Side-chain replacements in a minibinder against a HEAT repeat protein

The starting design is a helical minibinder of 83 residues, and its target is a HEAT repeat domain-containing protein from Peribacillus.

Target: MSAYIDGYELSVERAKELCKSNDSEEILDGISIWECSYKDLTELASTLLMFLETNSEIYIQESASQCLVKLITNEFVTDEIIIKKALHILGSVEDSEINSDIKYSHKLLLDFINRK

Starting binder: MSERERRRRERELLRALFKVEQAAEQLKKHGYTPRLVRNLIWNLRQFLRVAGPPPDWAKERLERYRDVIEEAKRLYRELQREQ

In silico complex, binder last:
Amino acid sequence: MSAYIDGYELSVERAKELCKSNDSEEILDGISIWECSYKDLTELASTLLMFLETNSEIYIQESASQCLVKLITNEFVTDEIIIKKALHILGSVEDSEINSDIKYSHKLLLDFINRK
Amino acid sequence: MSERERRRRERELLRALFKVEQAAEQLKKHGYTPRLVRNLIWNLRQFLRVAGPPPDWAKERLERYRDVIEEAKRLYRELQREQ
């Protein structure tokens, strides 16, 4: 198994390239590297919303929803337009066993919004 | 479990561990703000979900951050009591 790149001196630029890949594992690596760069996190949130709307791979949708909710609930992303879009998109996902991880992320976002 | 599934699970575990390590590095670099404490705890919980009981190699890597993780756990409990 290839090791992750230690450090992130190349990480946000490399992460953005990986997020444009046709390979699901490269996209997953890109999301992880980008979130761990702690840079351009509003752009990351927008990219994750795009994945939720356009990418049918369940593993991509699960990772995107988890990362997006983490960014919002830990207050790395506070843009109200992004938060409202996240609520809408996650709320519209069919409640099924296949989508259970995504619906869990939706529940966490609802709990965060309602607690405030 | 197939070889492909095993490799995917191993990559998932490595991603989750990487996030814990980088969250801990953020605390070391910038201090124990509530946001960064919550971030580390979030990533640690996710890692434990992925790993279940973590394998020995992952425990060894996490040991490098023992003091950071334990301090973050104490501070997280304080944040929860203040709510």

Two binder helices form the interface. On the first, R11, R15 and K19 pair with the target's acidic E25, D29 and E35, while F18 lies against target Y4 and C36. On the second, N39 hydrogen-bonds to target Y38, and W42 rests on target V69, K70 and L108.

Nothing here has been tested at the bench, so all structures and effects on binding are computed. Each step alters the parent, meaning the best design so far, and is compared with it. Replacements are always in the binder.

1. What does R to A at position 38 do? This second-helix arginine forms a salt bridge with target E75. Prediction: The replacement is harmless, with no real gain, and the parent stays. A38 only grazes target N74, while binder N39 gains a hydrogen bond to target K70. The salt bridge appears dispensable.

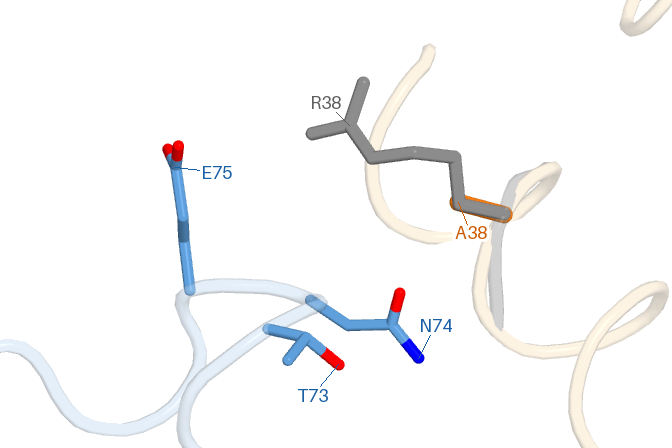
R to A at position 38 near target T73, N74 and E75, with the old side chain gray, the new one orange and target residues blue. Here and below, any dashes link polar atoms that lie close in one sampled model; the discussion ignores those that don't recur across predictions.

2. How does W to Y at position 42 fare? The tryptophan covers target V69, K70 and L108. Prediction: It is very harmful, leaving no reliable pose. Tyrosine's smaller ring probably cannot cover this largely nonpolar patch as well.

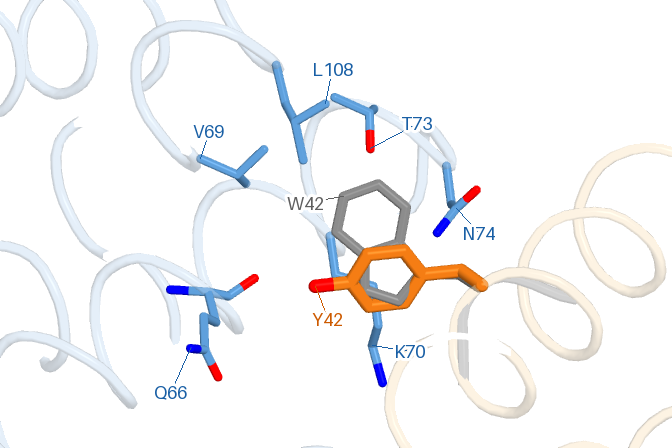
W to Y at position 42, overlaid on the parent's pose near target V69, K70 and L108.

3. What follows from L to F at position 14, Q to L at 22 and A to W at 23? In the first helix, Q22 contacts target Y8 and C36, while L14 and A23 just brush target Y4 and Y38, respectively. Prediction: Great harm follows, and the binder cannot be placed with confidence. Crowding is possible, but no single replacement can be blamed.

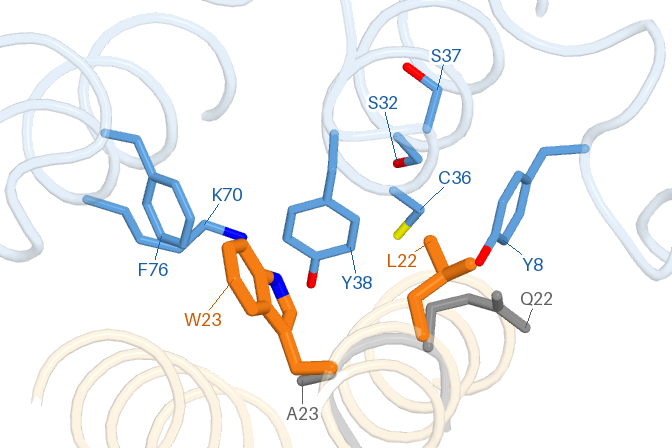
Q to L at position 22 and A to W at 23, overlaid on the parent's pose near target Y8, C36 and Y38.

4. What about R to V at position 11, W to D at 42 and R to Q at 49? R11 pairs with target E25 and D29, W42 covers its nonpolar patch, and R49 skims target Y104. Prediction: The set is harmful, and the binder sits differently. V11 meets target D29 and I33, while D42 and Q49 find no lasting partner. Losing both the charge pairs and the large ring may explain the shift.

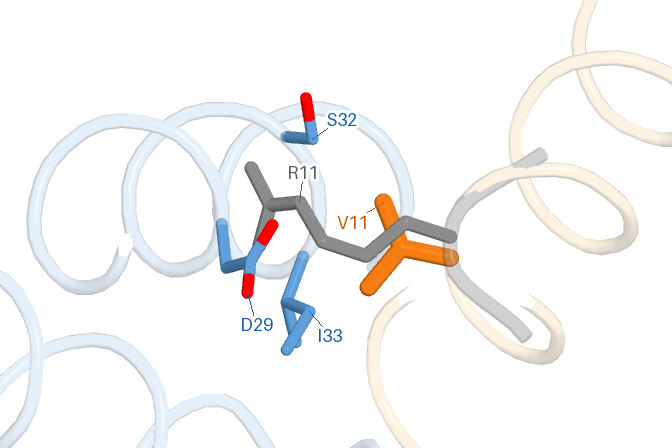
R to V at position 11, with the old binder overlaid on the new pose near target D29, S32 and I33.

5. What comes of E to W at position 10, R to M at 35 and R to K at 38? E10 has no stable target contact, R35 leans on target F76, and R38 pairs with target E75. Prediction: Together they are severely harmful, with no dependable pose. The contacts do not reveal why.

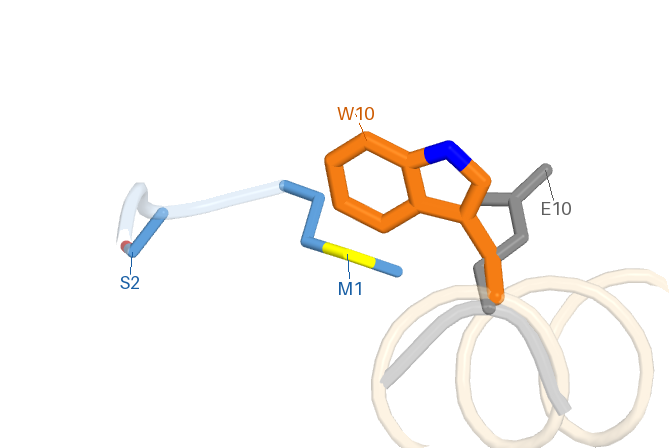
E to W at position 10, overlaid on the parent's pose near target M1 and S2.

6. How do R to Q at position 8, K to D at 19 and R to M at 38 fare? R8 hydrogen-bonds to target Y59, while K19 and R38 pair with target E35 and E75, respectively. Prediction: The combination is very harmful and yields no convincing complex. D19 would put a negative charge beside target E35, a plausible cause that this step does not isolate.

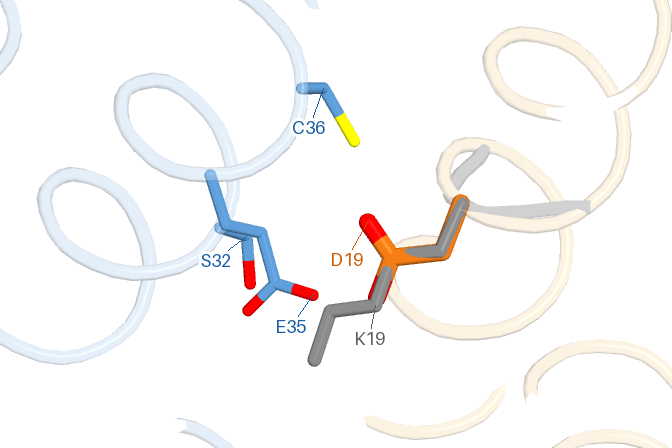
K to D at position 19, overlaid on the parent's pose near target S32, E35 and C36.

7. What does L to Y at position 14 do? The leucine makes only glancing contact with target Y4. Prediction: This replacement is helpful, and the variant becomes the parent. Y14 lies against target Y4 and D6, binder E10 now contacts and hydrogen-bonds to Y4, and binder R15 reaches target I5. Binder R11 loses its salt bridges and R15 its hydrogen bond to Y4. A longer side chain with a polar tip seems to suit the target's N-terminal segment well enough to outweigh those losses.

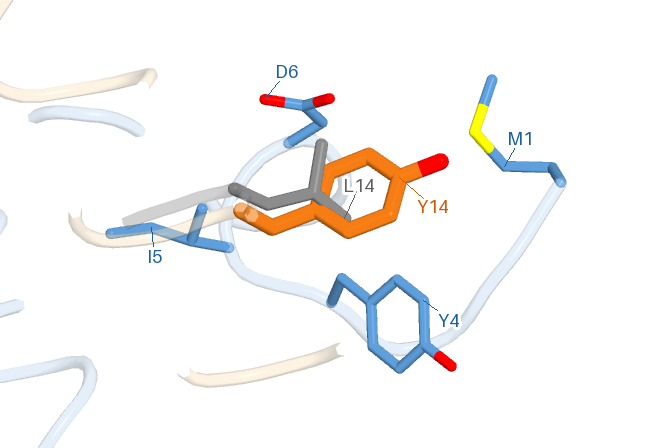
L to Y at position 14 near target Y4, I5 and D6.

8. What follows from E to W at position 10, Q to L at 22 and R to W at 35? In this parent, E10 hydrogen-bonds to target Y4, Q22 touches target C36, and R35 lies on target N74 and F76. Prediction: The trio is highly harmful, and the pose becomes uncertain. Each replacement trades a polar side chain for a hydrophobic one, but their effects cannot be separated.

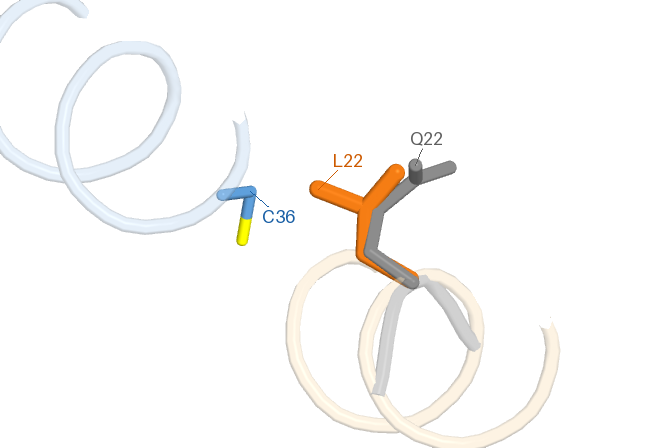
Q to L at position 22, overlaid on the parent's pose near target C36.

9. What about Y to H at position 14? The tyrosine contacts target Y4 and D6. Prediction: Histidine is harmless but no better, so Y14 stays. H14 keeps the contact with Y4 alone, suggesting that a smaller polar ring is enough.

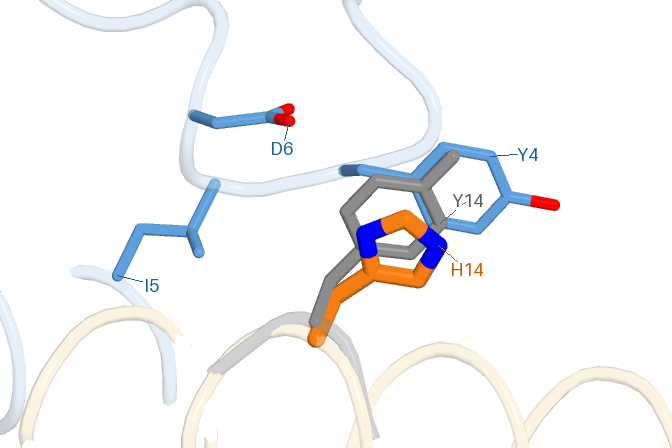
Y to H at position 14 near target Y4, I5 and D6.

10. How does R to N at position 15 fare? The arginine runs along target I5, L28, D29 and S32 and forms salt bridges with E25 and D29. Prediction: The change is harmful. N15 only grazes target A3. Binder R11 regains its bridge to D29, but binder Y14 and R61 lose target D6, and binder E10 no longer lies against Y4. Asparagine is probably too short, and lacks the charge, to stand in for arginine.

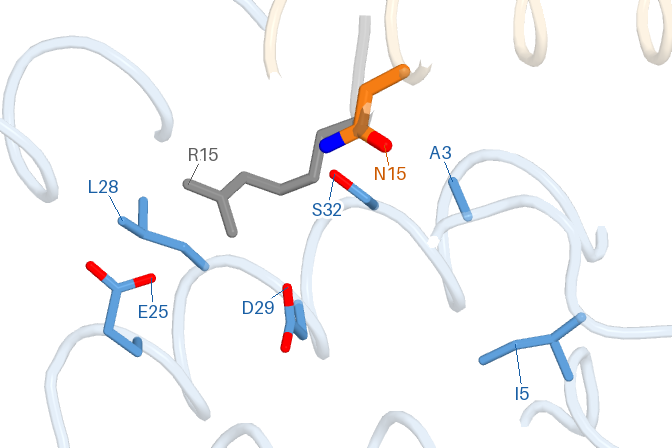
R to N at position 15 near target A3, E25 and D29.

11. What does Y to R at position 14 do? The parent's ring sits against target Y4 and D6. Prediction: This is harmless, about level with the parent, which is kept. R14 forms a salt bridge with D6, while binder E10 loses its hydrogen bond to Y4. The position apparently does not require a ring.

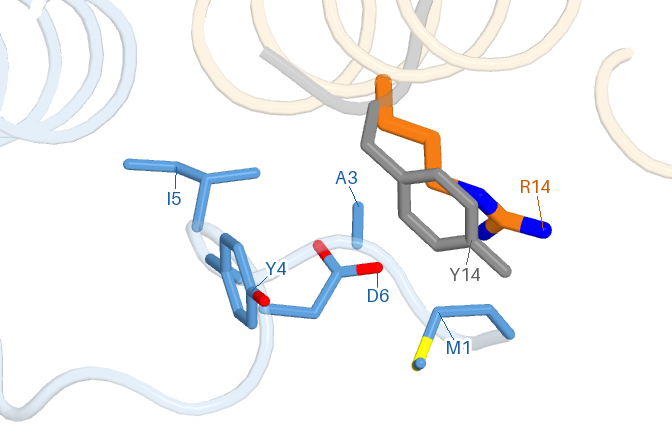
Y to R at position 14 near target Y4 and D6.

12. What comes of Y to F at position 14, R to L at 38 and Q to S at 46? Y14 contacts target Y4 and D6, while R38 and Q46 lightly touch target N74 and Q66, respectively. Prediction: The set does great harm, and no trustworthy pose remains. Losing the tyrosine hydroxyl may matter, but the other replacements could also be responsible.

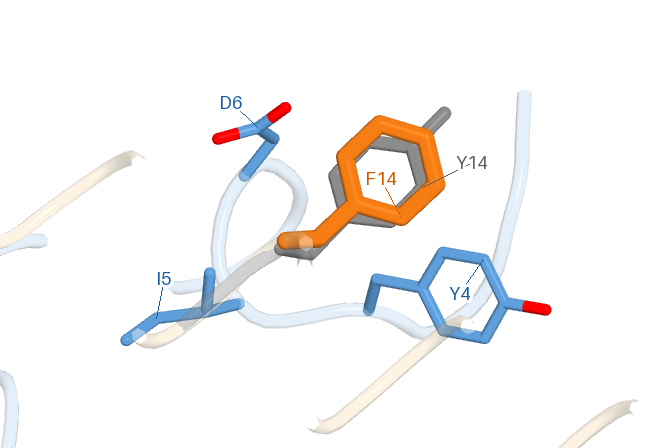
Y to F at position 14, overlaid on the parent's pose near target Y4, I5 and D6.

13. What about N to A at position 39? The asparagine hydrogen-bonds to target Y38 and rests against F76. Prediction: Alanine is very harmful, leaving the binder without a settled placement. A methyl group cannot form that hydrogen bond, which likely helps seat the second helix between these target loops.

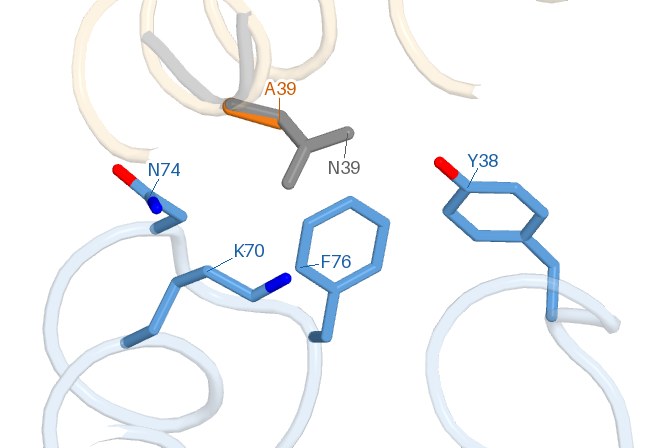
N to A at position 39, overlaid on the parent's pose near target Y38 and F76.

14. What does R to Q at position 15 do? R15 pairs with target E25 and D29. Prediction: It is strongly harmful. Q15 makes only a hydrogen bond to D29. Binder R11 picks up E25, but binder E10 loses target Y4 and Y14 loses target D6. A neutral amide seems a poor match for this acidic patch.

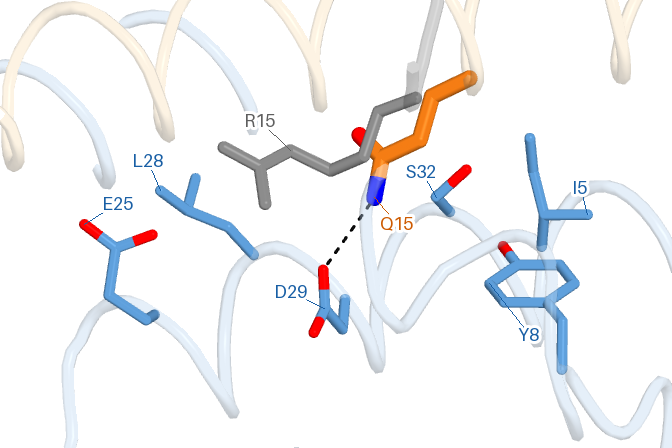
R to Q at position 15 near target E25, L28 and D29.

15. And R to K at position 15? The arginine bridges two target acids and lies along I5, L28 and S32. Prediction: Lysine is also very harmful, giving no credible pose. Charge alone appears insufficient, and arginine's broad guanidinium group may be needed to engage both acids.

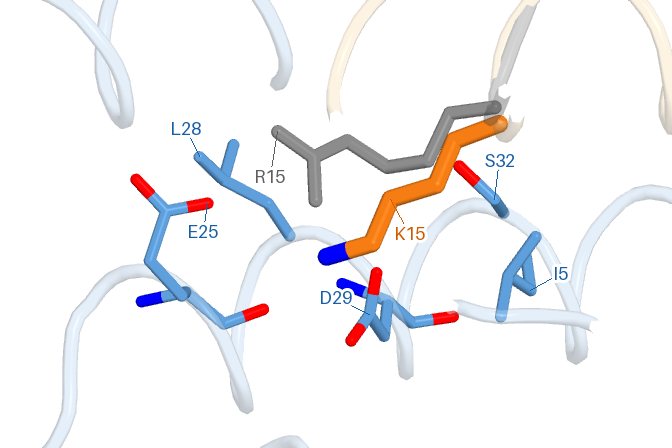
R to K at position 15, overlaid on the parent's pose near target E25 and D29.

16. How does W to F at position 42 fare? The indole rests on target V69, K70 and L108. Prediction: The harm is large, and the pose is no longer well defined. Phenylalanine lacks tyrosine's hydroxyl yet fares similarly, which points to the indole's size or shape as the likely requirement.

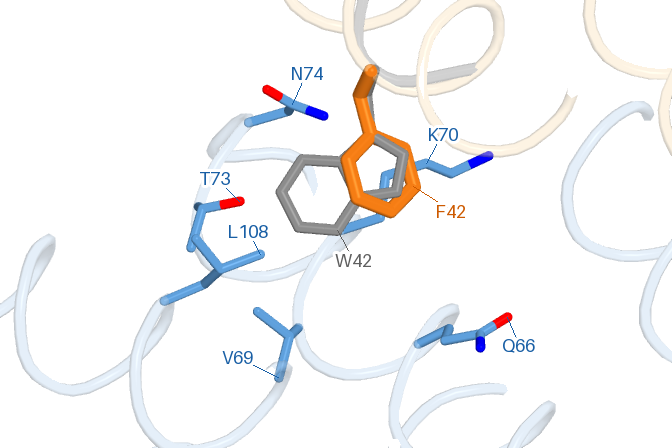
W to F at position 42, overlaid on the parent's pose near target V69, K70 and L108.

17. What follows from R to E at position 7, Q to K at 22 and R to Q at 35? R7 skims target Y4, Q22 touches target C36, and R35 lies on target N74 and F76. Prediction: Together they are helpful, and all are carried forward. E7 settles against Y4, K22 reaches target L10 as well as C36, and Q35 hydrogen-bonds to the backbone of target N74 and E75 while keeping F76. Binder R11 regains its bridge to target D29, and Y14 trades target D6 for A3. The benefit may come from a closer fit on both helices, and cannot be assigned to one replacement.

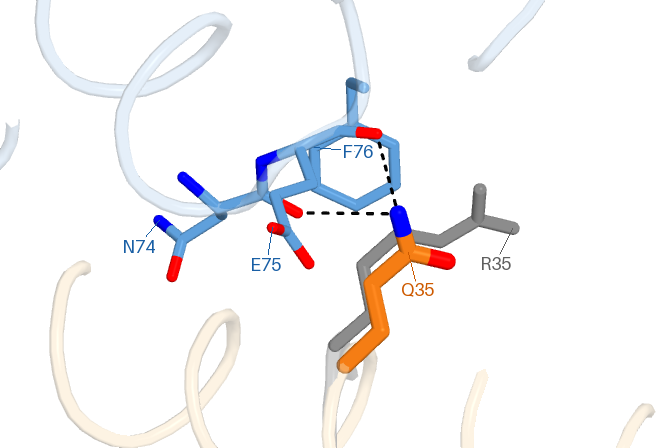
R to Q at position 35 near target N74, E75 and F76.

The design from step 17 is the best overall, carrying E7, Y14, K22 and Q35. It is predicted to be a large improvement on the start, with a confidently modelled interface.

Final binder: MSERERERRERELYRALFKVEKAAEQLKKHGYTPQLVRNLIWNLRQFLRVAGPPPDWAKERLERYRDVIEEAKRLYRELQREQ

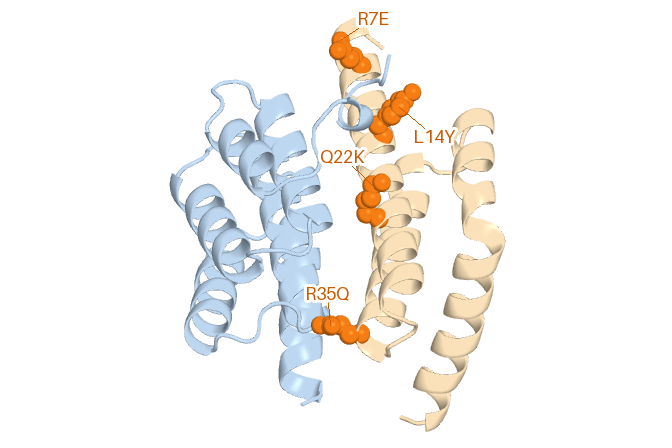
The final complex, with the target pale blue, the binder pale orange and side chains that differ from the start as orange spheres.

For this target, the predictions favor three binder anchors: arginine at 15 against target E25 and D29, asparagine at 39 between target Y38 and F76, and tryptophan at 42 over target V69, K70 and L108. Near target Y4, position 14 does best with a sizeable polar side chain, with tyrosine, histidine and arginine about equal. E7, K22 and Q35 are favored as a set, while position 38 can spare its salt bridge. Binder F18 on its nonpolar patch and K19 beside target E35 also line the interface, though neither is varied alone.

The predictions argue against smaller rings at 42, alanine at 39, and lysine or amides at 15. More tentatively, they discourage an acid at 19 and adding several hydrophobic side chains at once.